The target is the designed protein DA05R1.

Target sequence: ADENIAKFEKAYKKAEELNQGELMGRALYNIGLEKNKMGKAREAAEYFFRAAIVFYKEHDTDGLRRAAKSLKEAITAIPEEEGRKEAKEMAKKAEEWLQAEQNN

Starting nanobody, numbered sequentially along the chain: QVQLQESGGGLVQPGGSLRLSCAASGRSISDEPVSWFRQAPGKEREFVATAFPGSSSGFYADSVQGRFTVSRDNAKNTVYLQMNSLKPEDTAVYYCAIYAYDSGGNFRVYWGQGTQVTVSS

Here is the predicted structure of the unmutated complex.
């Protein structure tokens, strides 16, 4: 898990250097998945939301849909005292972006 | 085309406060998600917070939740990071960033130059 995260972090940096937004978003999303496997739901939500931002700005509707879904699923595992309410705001924002992309 | 400039960093004692500014030129950021990152010496750049577009709400990394707050002043094309209850662990260069296409149609991350925050007793 930690080894995979380091690999995806390197992939993110390279994608950023090369202006490859789709790969940037996918790297962030994959880190989110690894954080979820580790039981770090709050951190997973952070990465899913960061991926959603990239996918939204890239106009990658499939990526955005995936990130928004995974974000909503991760929220259920966030303890209320650890920012579940704030994570719900992230999910609501990601869903708004998804709706805007689908209506285009 | 878009340029971001952070300001407001400095030296502060533990428990103190600072407000960072991320001023944009060349494009309106009022409808942009604006993210804050930081990089401490010898460490990887890490996520701090995102200011949601069109809102006073934001999302925060667990390490800063409850201590840091984002806000916007759209008339000044600026996003702020209010940092309260600062700890030595918050020492870093702080950057703001947005994602946007450049004039050639290339997807880019636009970074500011950074502002140093040092929390030391």

All structures and effects described here are predicted, and none rests on a binding measurement.

What does P33F, in the nanobody's CDR1, do to the starting design?

Prediction: The calculation disfavors it. Pro33 rests against the target's Ile53 and Trp97, and phenylalanine keeps both while also reaching Phe49. However, the binder's Thr50 loses the target's Phe49, its Pro53 loses Trp97, and its Tyr99 loses Lys57. The larger ring may crowd out its neighbors, a cost that a new hydrogen bond from binder Tyr101 does not appear to repay. The starting design remains the template for further swaps.

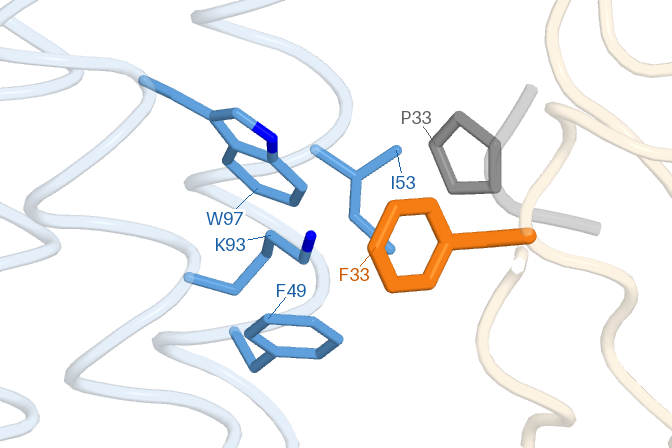
P33F near target Phe49, Ile53 and Trp97, with the old side chain in gray, the new one in orange and target residues in blue. These views use one predicted model apiece and draw its polar contacts as dashes; some don't hold up in repeat predictions, and the text doesn't count them.

How does the design fare with V109Y, in CDR3?

Prediction: Binding is expected to be much weaker. Val109 lies against the target's Glu16 and Met24, whereas the tyrosine design yields no reliable model of the complex. A space that suits a small branched side chain may be too tight for a phenol ring. Val109 stays.

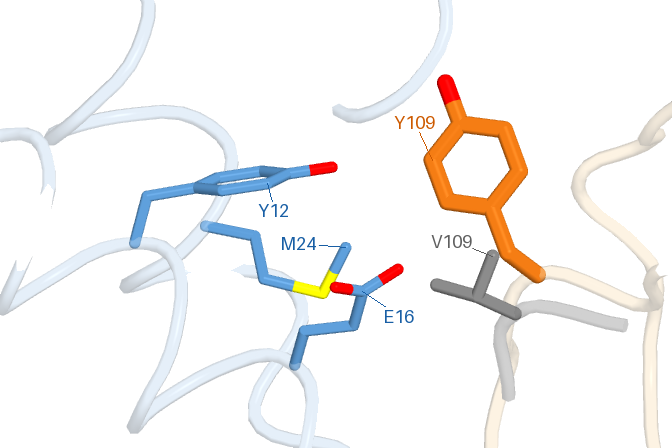
V109Y beside target Tyr12, Glu16 and Met24.

What happens with F59L, in CDR2?

Prediction: The calculation sees little difference. Phe59 spreads across the target's Arg42, Glu46, Glu86 and Met90. Leucine keeps Met90, leaves the charged residues and picks up Phe49, which binder Thr50 stops touching. A smaller, more purely hydrophobic contact seems to serve about as well as the broad one. The template keeps Phe59.

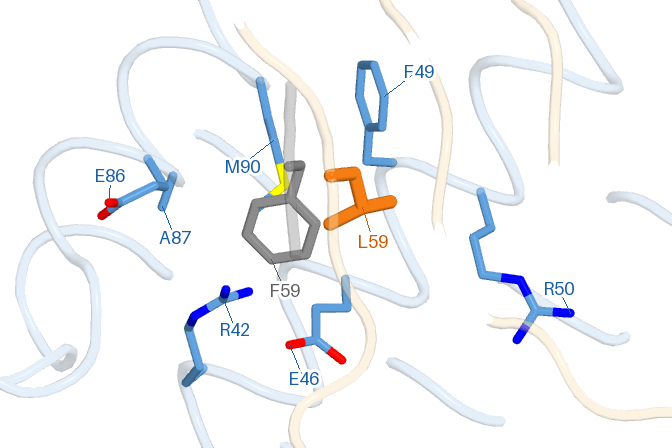
F59L among target Arg42, Glu46, Phe49, Glu86 and Met90.

What is the effect of F52M, also in CDR2?

Prediction: This swap is expected to help. Phe52 contacts the target's Phe49, Glu89, Met90 and Lys93. Methionine gives up Glu89 and reaches Trp97, which binder Pro53 releases, while binder Ser57 gains a hydrogen bond to Glu89. The flexible, nonpolar chain may settle well into this largely hydrophobic patch, leaving the acid to a polar partner. The Met52 design becomes the template.

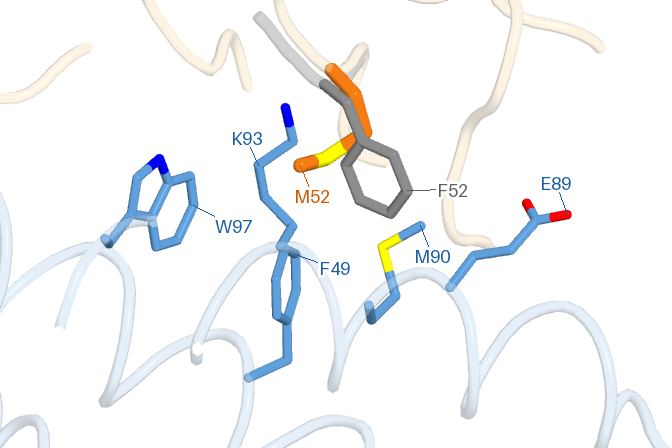
F52M with target Phe49, Glu89, Met90, Lys93 and Trp97.

How does F59K, in CDR2, compare with this template?

Prediction: It is strongly disfavored by the calculation. Here Phe59 covers the target's Arg42, Ala45, Glu46, Ala87 and Met90, but with lysine the binder cannot be placed with confidence. Nearby glutamates might look like good partners for a positive charge. That charge would, however, also sit near Arg42 and against nonpolar side chains, which could explain the result. The swap is dropped.

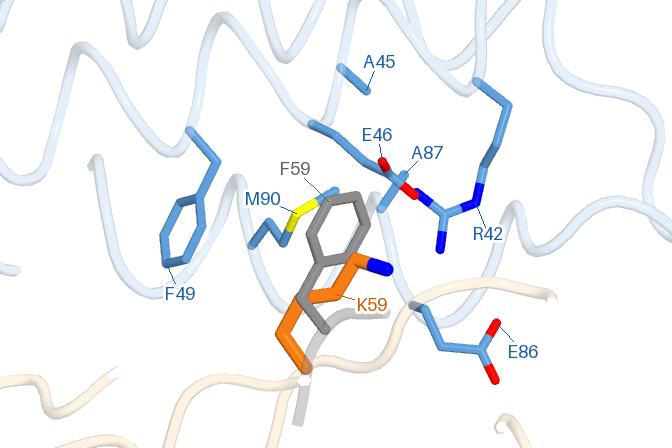
F59K amid target Arg42, Ala45, Glu46, Ala87 and Met90.

And F59T, at the same CDR2 position?

Prediction: Computed binding is about unchanged. Like leucine, threonine trades the ring's broad footprint for the target's Phe49 and Met90. Binder Phe37, Phe47 and Thr50 also lose contacts, without an evident penalty. Position 59 seems to tolerate uncharged side chains of quite different sizes, suggesting that lysine's problem is its charge. Phe59 is retained.

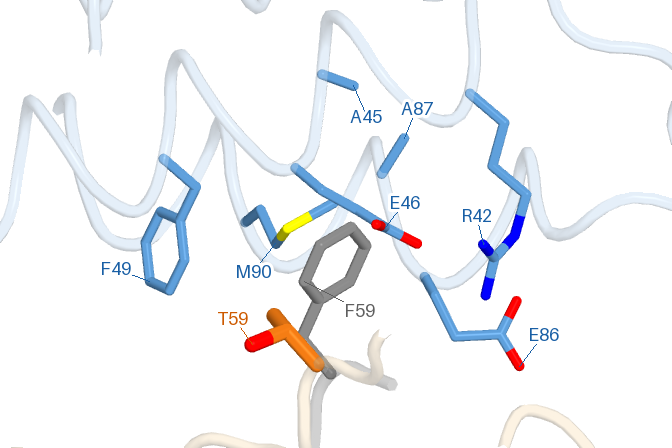
F59T near target Arg42, Glu46, Phe49 and Met90.

What does V109Y, in CDR3, do in the template that carries Met52?

Prediction: Once more, it is expected to hurt badly. Valine's packing against the target's Glu16 and Met24 gives way to a complex with no dependable arrangement. The apparent poor fit of tyrosine thus holds with either phenylalanine or methionine at binder position 52. The template keeps valine.

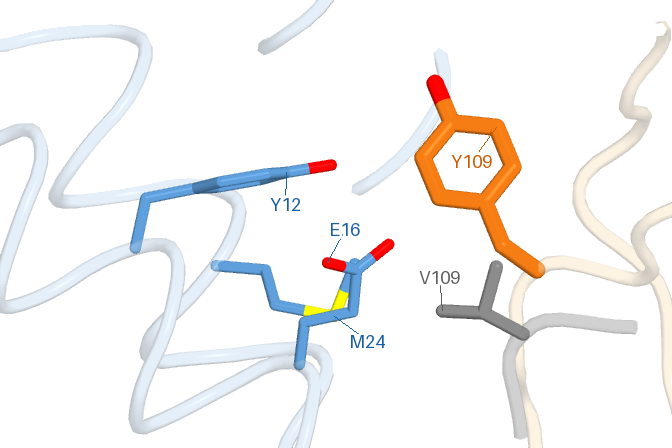
V109Y shown with target Tyr12, Glu16 and Met24.

Where does G58N, in CDR2, leave the design?

Prediction: The swap is roughly neutral in the calculation. Gly58 only grazes the target's Glu86 and Met90, and asparagine finds no lasting partner. Elsewhere, binder Ser56 gains a hydrogen bond to the target's Lys93, while binder Pro33 slips off Ile53 and Trp97. These shifts may offset each other, with the new side chain itself adding little. Gly58 remains.

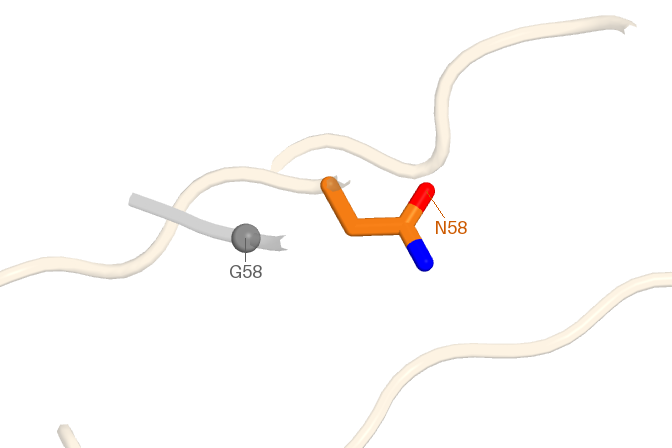
G58N, with no target residue close enough to be drawn.

What follows from E32Y, in CDR1?

Prediction: Predicted binding is far weaker. Glu32 forms a salt bridge with the target's Lys57, and the tyrosine design has no convincing bound pose. Tyrosine removes the negative charge and adds bulk, so either could be responsible, though the lost charge pairing is the simplest reading. Glu32 is kept.

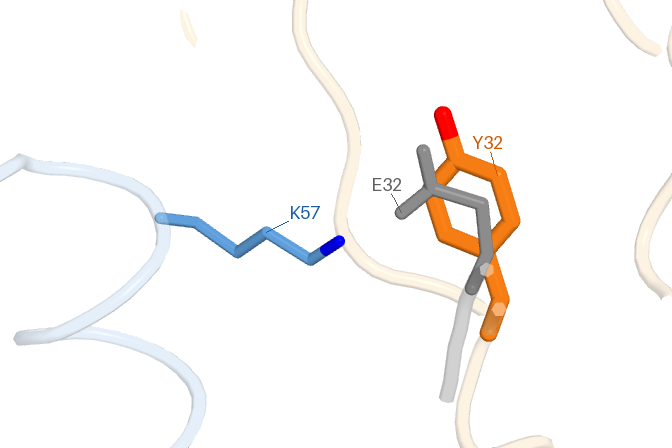
E32Y next to target Lys57.

How does M52Y, in CDR2, affect the design?

Prediction: It is expected neither to help nor to hurt much. Tyrosine keeps methionine's contacts with the target's Phe49 and Lys93 but loses Met90 and Trp97. Binder Pro53 returns to Trp97, perhaps compensating. Since tyrosine roughly matches methionine, the earlier gain from F52M cannot simply mean that rings are unwelcome here, and the contacts do not explain why the two aromatics differ. Met52 stays in the template.

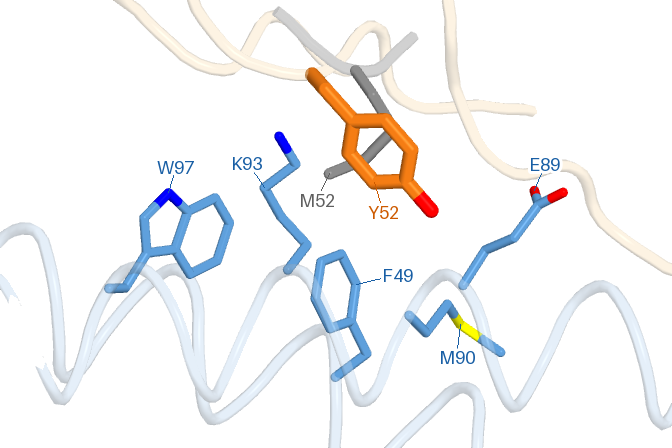
M52Y among target Phe49, Met90, Lys93 and Trp97.

What comes of Y99H, in CDR3?

Prediction: The calculation rates it about level with the template. Tyr99 hydrogen-bonds to the target's Tyr12 and lies against Met24, Ile53, Val54 and Lys57. The smaller histidine retains only Val54 and Lys57. A flat, polar ring over those residues may be enough, and the bond to Tyr12 appears dispensable. Tyr99 is retained.

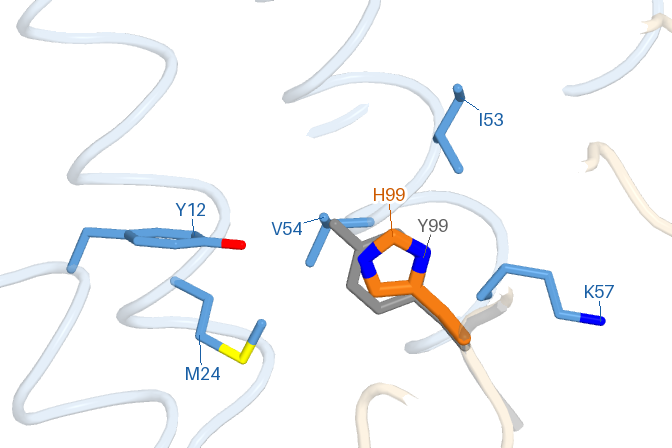
Y99H with target Tyr12, Met24, Ile53, Val54 and Lys57.

And what of Y101H, further along CDR3?

Prediction: The calculation favors this swap. Tyr101 leans on the target's Glu58 and hydrogen-bonds to both its side chain and its backbone. Histidine keeps just the side-chain bond, and binder Tyr99 loses its bond to the target's Tyr12. A compact hydrogen-bond donor may suit this acidic spot better, but the contacts alone do not account for the gain. The template now carries F52M/Y101H.

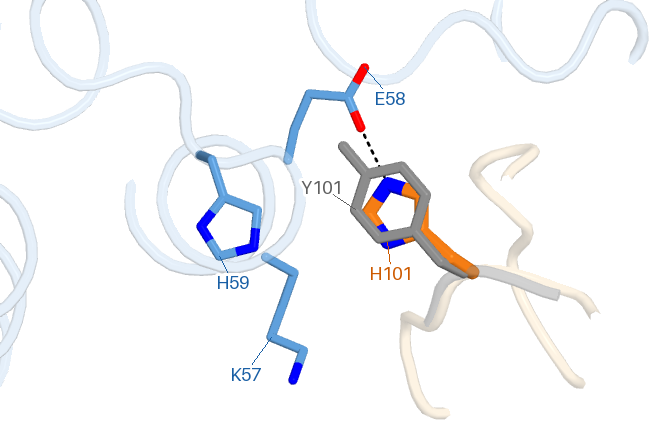
Y101H beside target Lys57, Glu58 and His59.

How does the new template respond to Y99W, in CDR3?

Prediction: Binding is predicted to weaken. Tyr99 here touches the target's Met24, Ile53, Val54 and Lys57, and tryptophan keeps all but Met24. Histidine also lacks Met24 without an apparent cost, so that loss is an unlikely explanation. More plausibly, the wide double ring fits the site awkwardly. The swap is set aside.

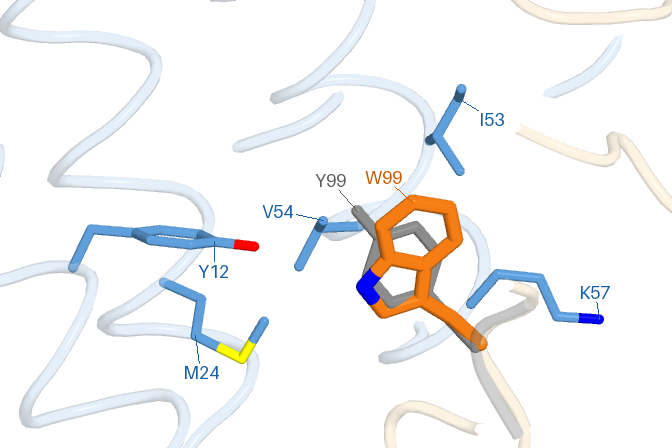
Y99W near target Met24, Ile53, Val54 and Lys57.

What does S57T, in CDR2, do?

Prediction: Expected binding hardly moves. Ser57 hydrogen-bonds to the target's Glu89, while threonine simply rests against it. Either that bond is worth little, as is common where water competes for polar groups, or the added packing makes up for it. The template keeps serine.

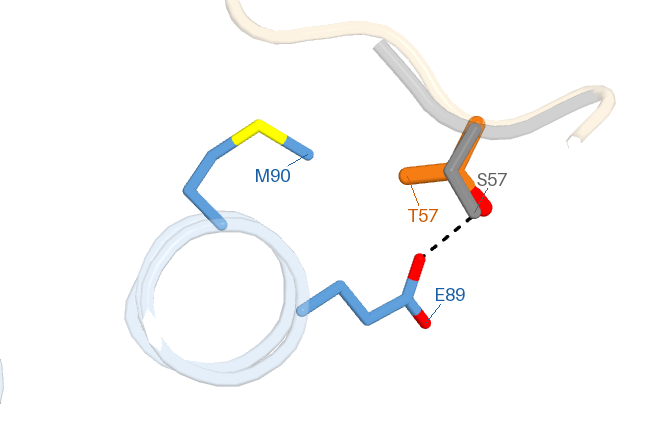
S57T alongside target Glu89 and Met90.

How does the design fare with F107L, in CDR3?

Prediction: Predicted binding is stronger. Phe107 contacts the target's Gly21, Met24, Val54, Lys57 and Glu58, and leucine keeps only Val54, Lys57 and Glu58. Farther away, binder Asp62 gains a salt bridge with the target's Arg42, binder Pro33 reaches Phe49 and binder Pro53 reaches Lys93, although some other contacts lapse. The smaller aliphatic side chain may let the whole nanobody seat itself better. The swap joins the template, giving F52M/Y101H/F107L.

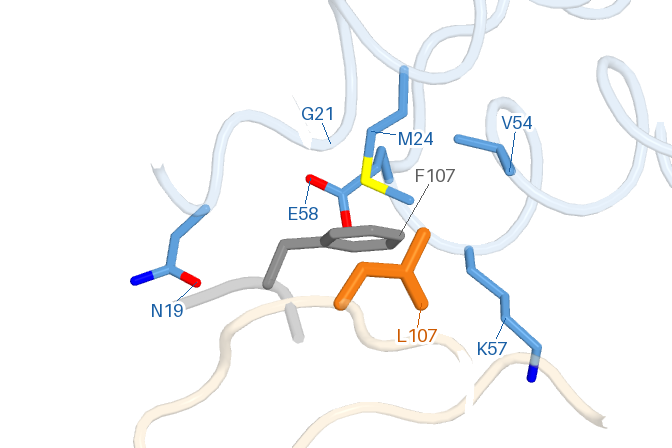
F107L among target Gly21, Met24, Val54, Lys57 and Glu58.

What is the effect of Y99L, in CDR3, on this template?

Prediction: The calculation disfavors it heavily. Tyr99 now hydrogen-bonds to the target's Tyr12 and Arg50 as well as touching Met24, Ile53, Val54 and Lys57. Leucine holds only Ile53 and Val54, and binder Pro33 loses the target's Phe49. Taken with histidine and tryptophan, this suggests that the site prefers a modestly sized polar ring that reaches Lys57, and that hydrophobicity alone is insufficient. Tyr99 stays.

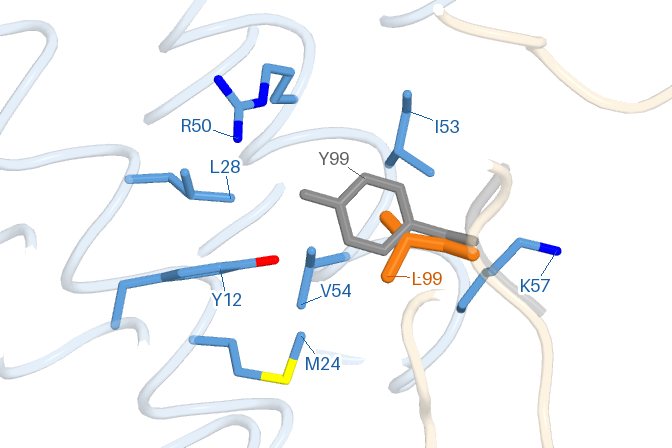
Y99L with target Tyr12, Arg50, Ile53, Val54 and Lys57.

What happens with L107Y, in CDR3?

Prediction: This swap is expected to hurt considerably. Leu107 sits on the target's Val54, Lys57 and Glu58. Tyrosine gains a hydrogen bond to the Lys57 backbone but leaves Val54. Binder Tyr99 also loses its bond to the target's Tyr12 and forms one with Glu58. The bulky, polar ring probably sacrifices useful hydrophobic contact and disturbs the loop, outweighing its new bond. Leu107 is kept.

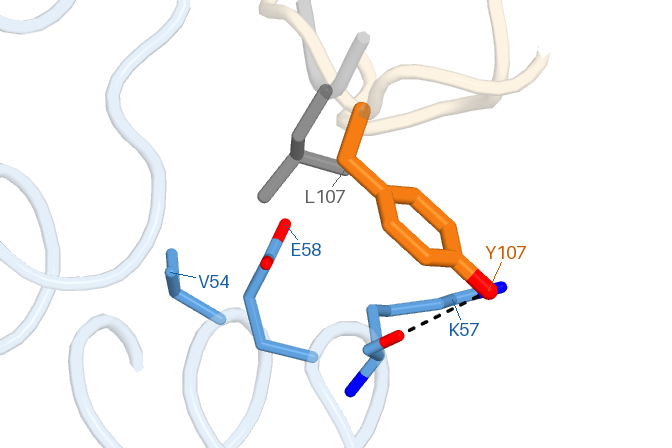
L107Y beside target Val54, Lys57 and Glu58.

How does L107I, at the same CDR3 position, compare?

Prediction: Computed binding is much the same. Isoleucine touches the target's Val54, Lys57 and Glu58 just as leucine does. Binder Pro53 loses the target's Lys93 and binder His101 loses its bond to Glu58, at no clear cost. Aliphatic character and size seem to matter more here than where the chain branches. The template is unchanged.

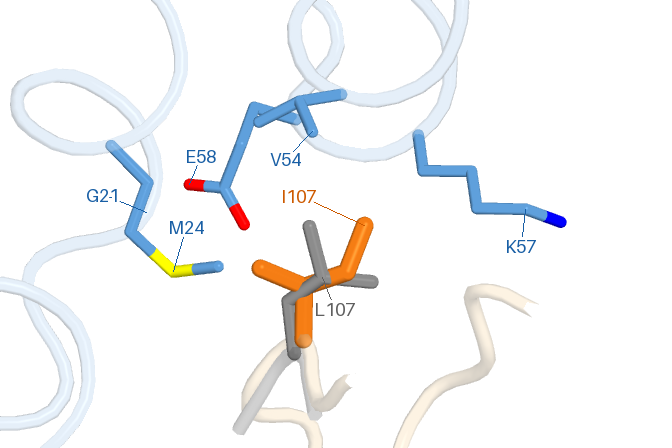
L107I near target Val54, Lys57 and Glu58.

The best design overall carries F52M/Y101H/F107L. The calculation strongly favors it over the starting nanobody and models its interface with confidence.

Final sequence: QVQLQESGGGLVQPGGSLRLSCAASGRSISDEPVSWFRQAPGKEREFVATAMPGSSSGFYADSVQGRFTVSRDNAKNTVYLQMNSLKPEDTAVYYCAIYAHDSGGNLRVYWGQGTQVTVSS

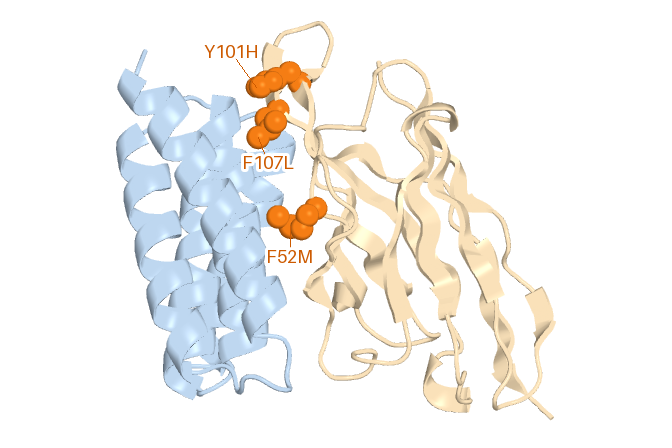
The final complex, with the target in pale blue, the binder in pale orange and the side chains that differ from the start as orange spheres.

Against DA05R1, the predictions favor a binder that closely fits the surface around the target's Val54, Lys57 and Glu58. That means an acid at binder position 32 to pair with Lys57, tyrosine or histidine at 99, and histidine at 101 to hydrogen-bond with Glu58. Leucine or isoleucine at 107 covers Val54, and the compact Val109 sits against the target's Glu16.

On the patch formed by the target's Phe49, Ile53, Met90 and Trp97, the predictions favor keeping binder Pro33, with methionine or tyrosine at 52 and an uncharged side chain at 59. Binder Tyr60, Asp62 and Gln65 make polar contacts with the target's Arg42 in the final model, though no swap tests them. Binder positions 57 and 58 are indifferent to the modest changes tried.

The calculations argue against tyrosine at binder positions 32, 107 and 109, phenylalanine at 33, lysine at 59, and leucine or tryptophan at 99. Each favored swap replaces a large aromatic with something smaller that keeps part of its footprint, so a good fit appears to matter more to this target than extra bulk or extra contacts.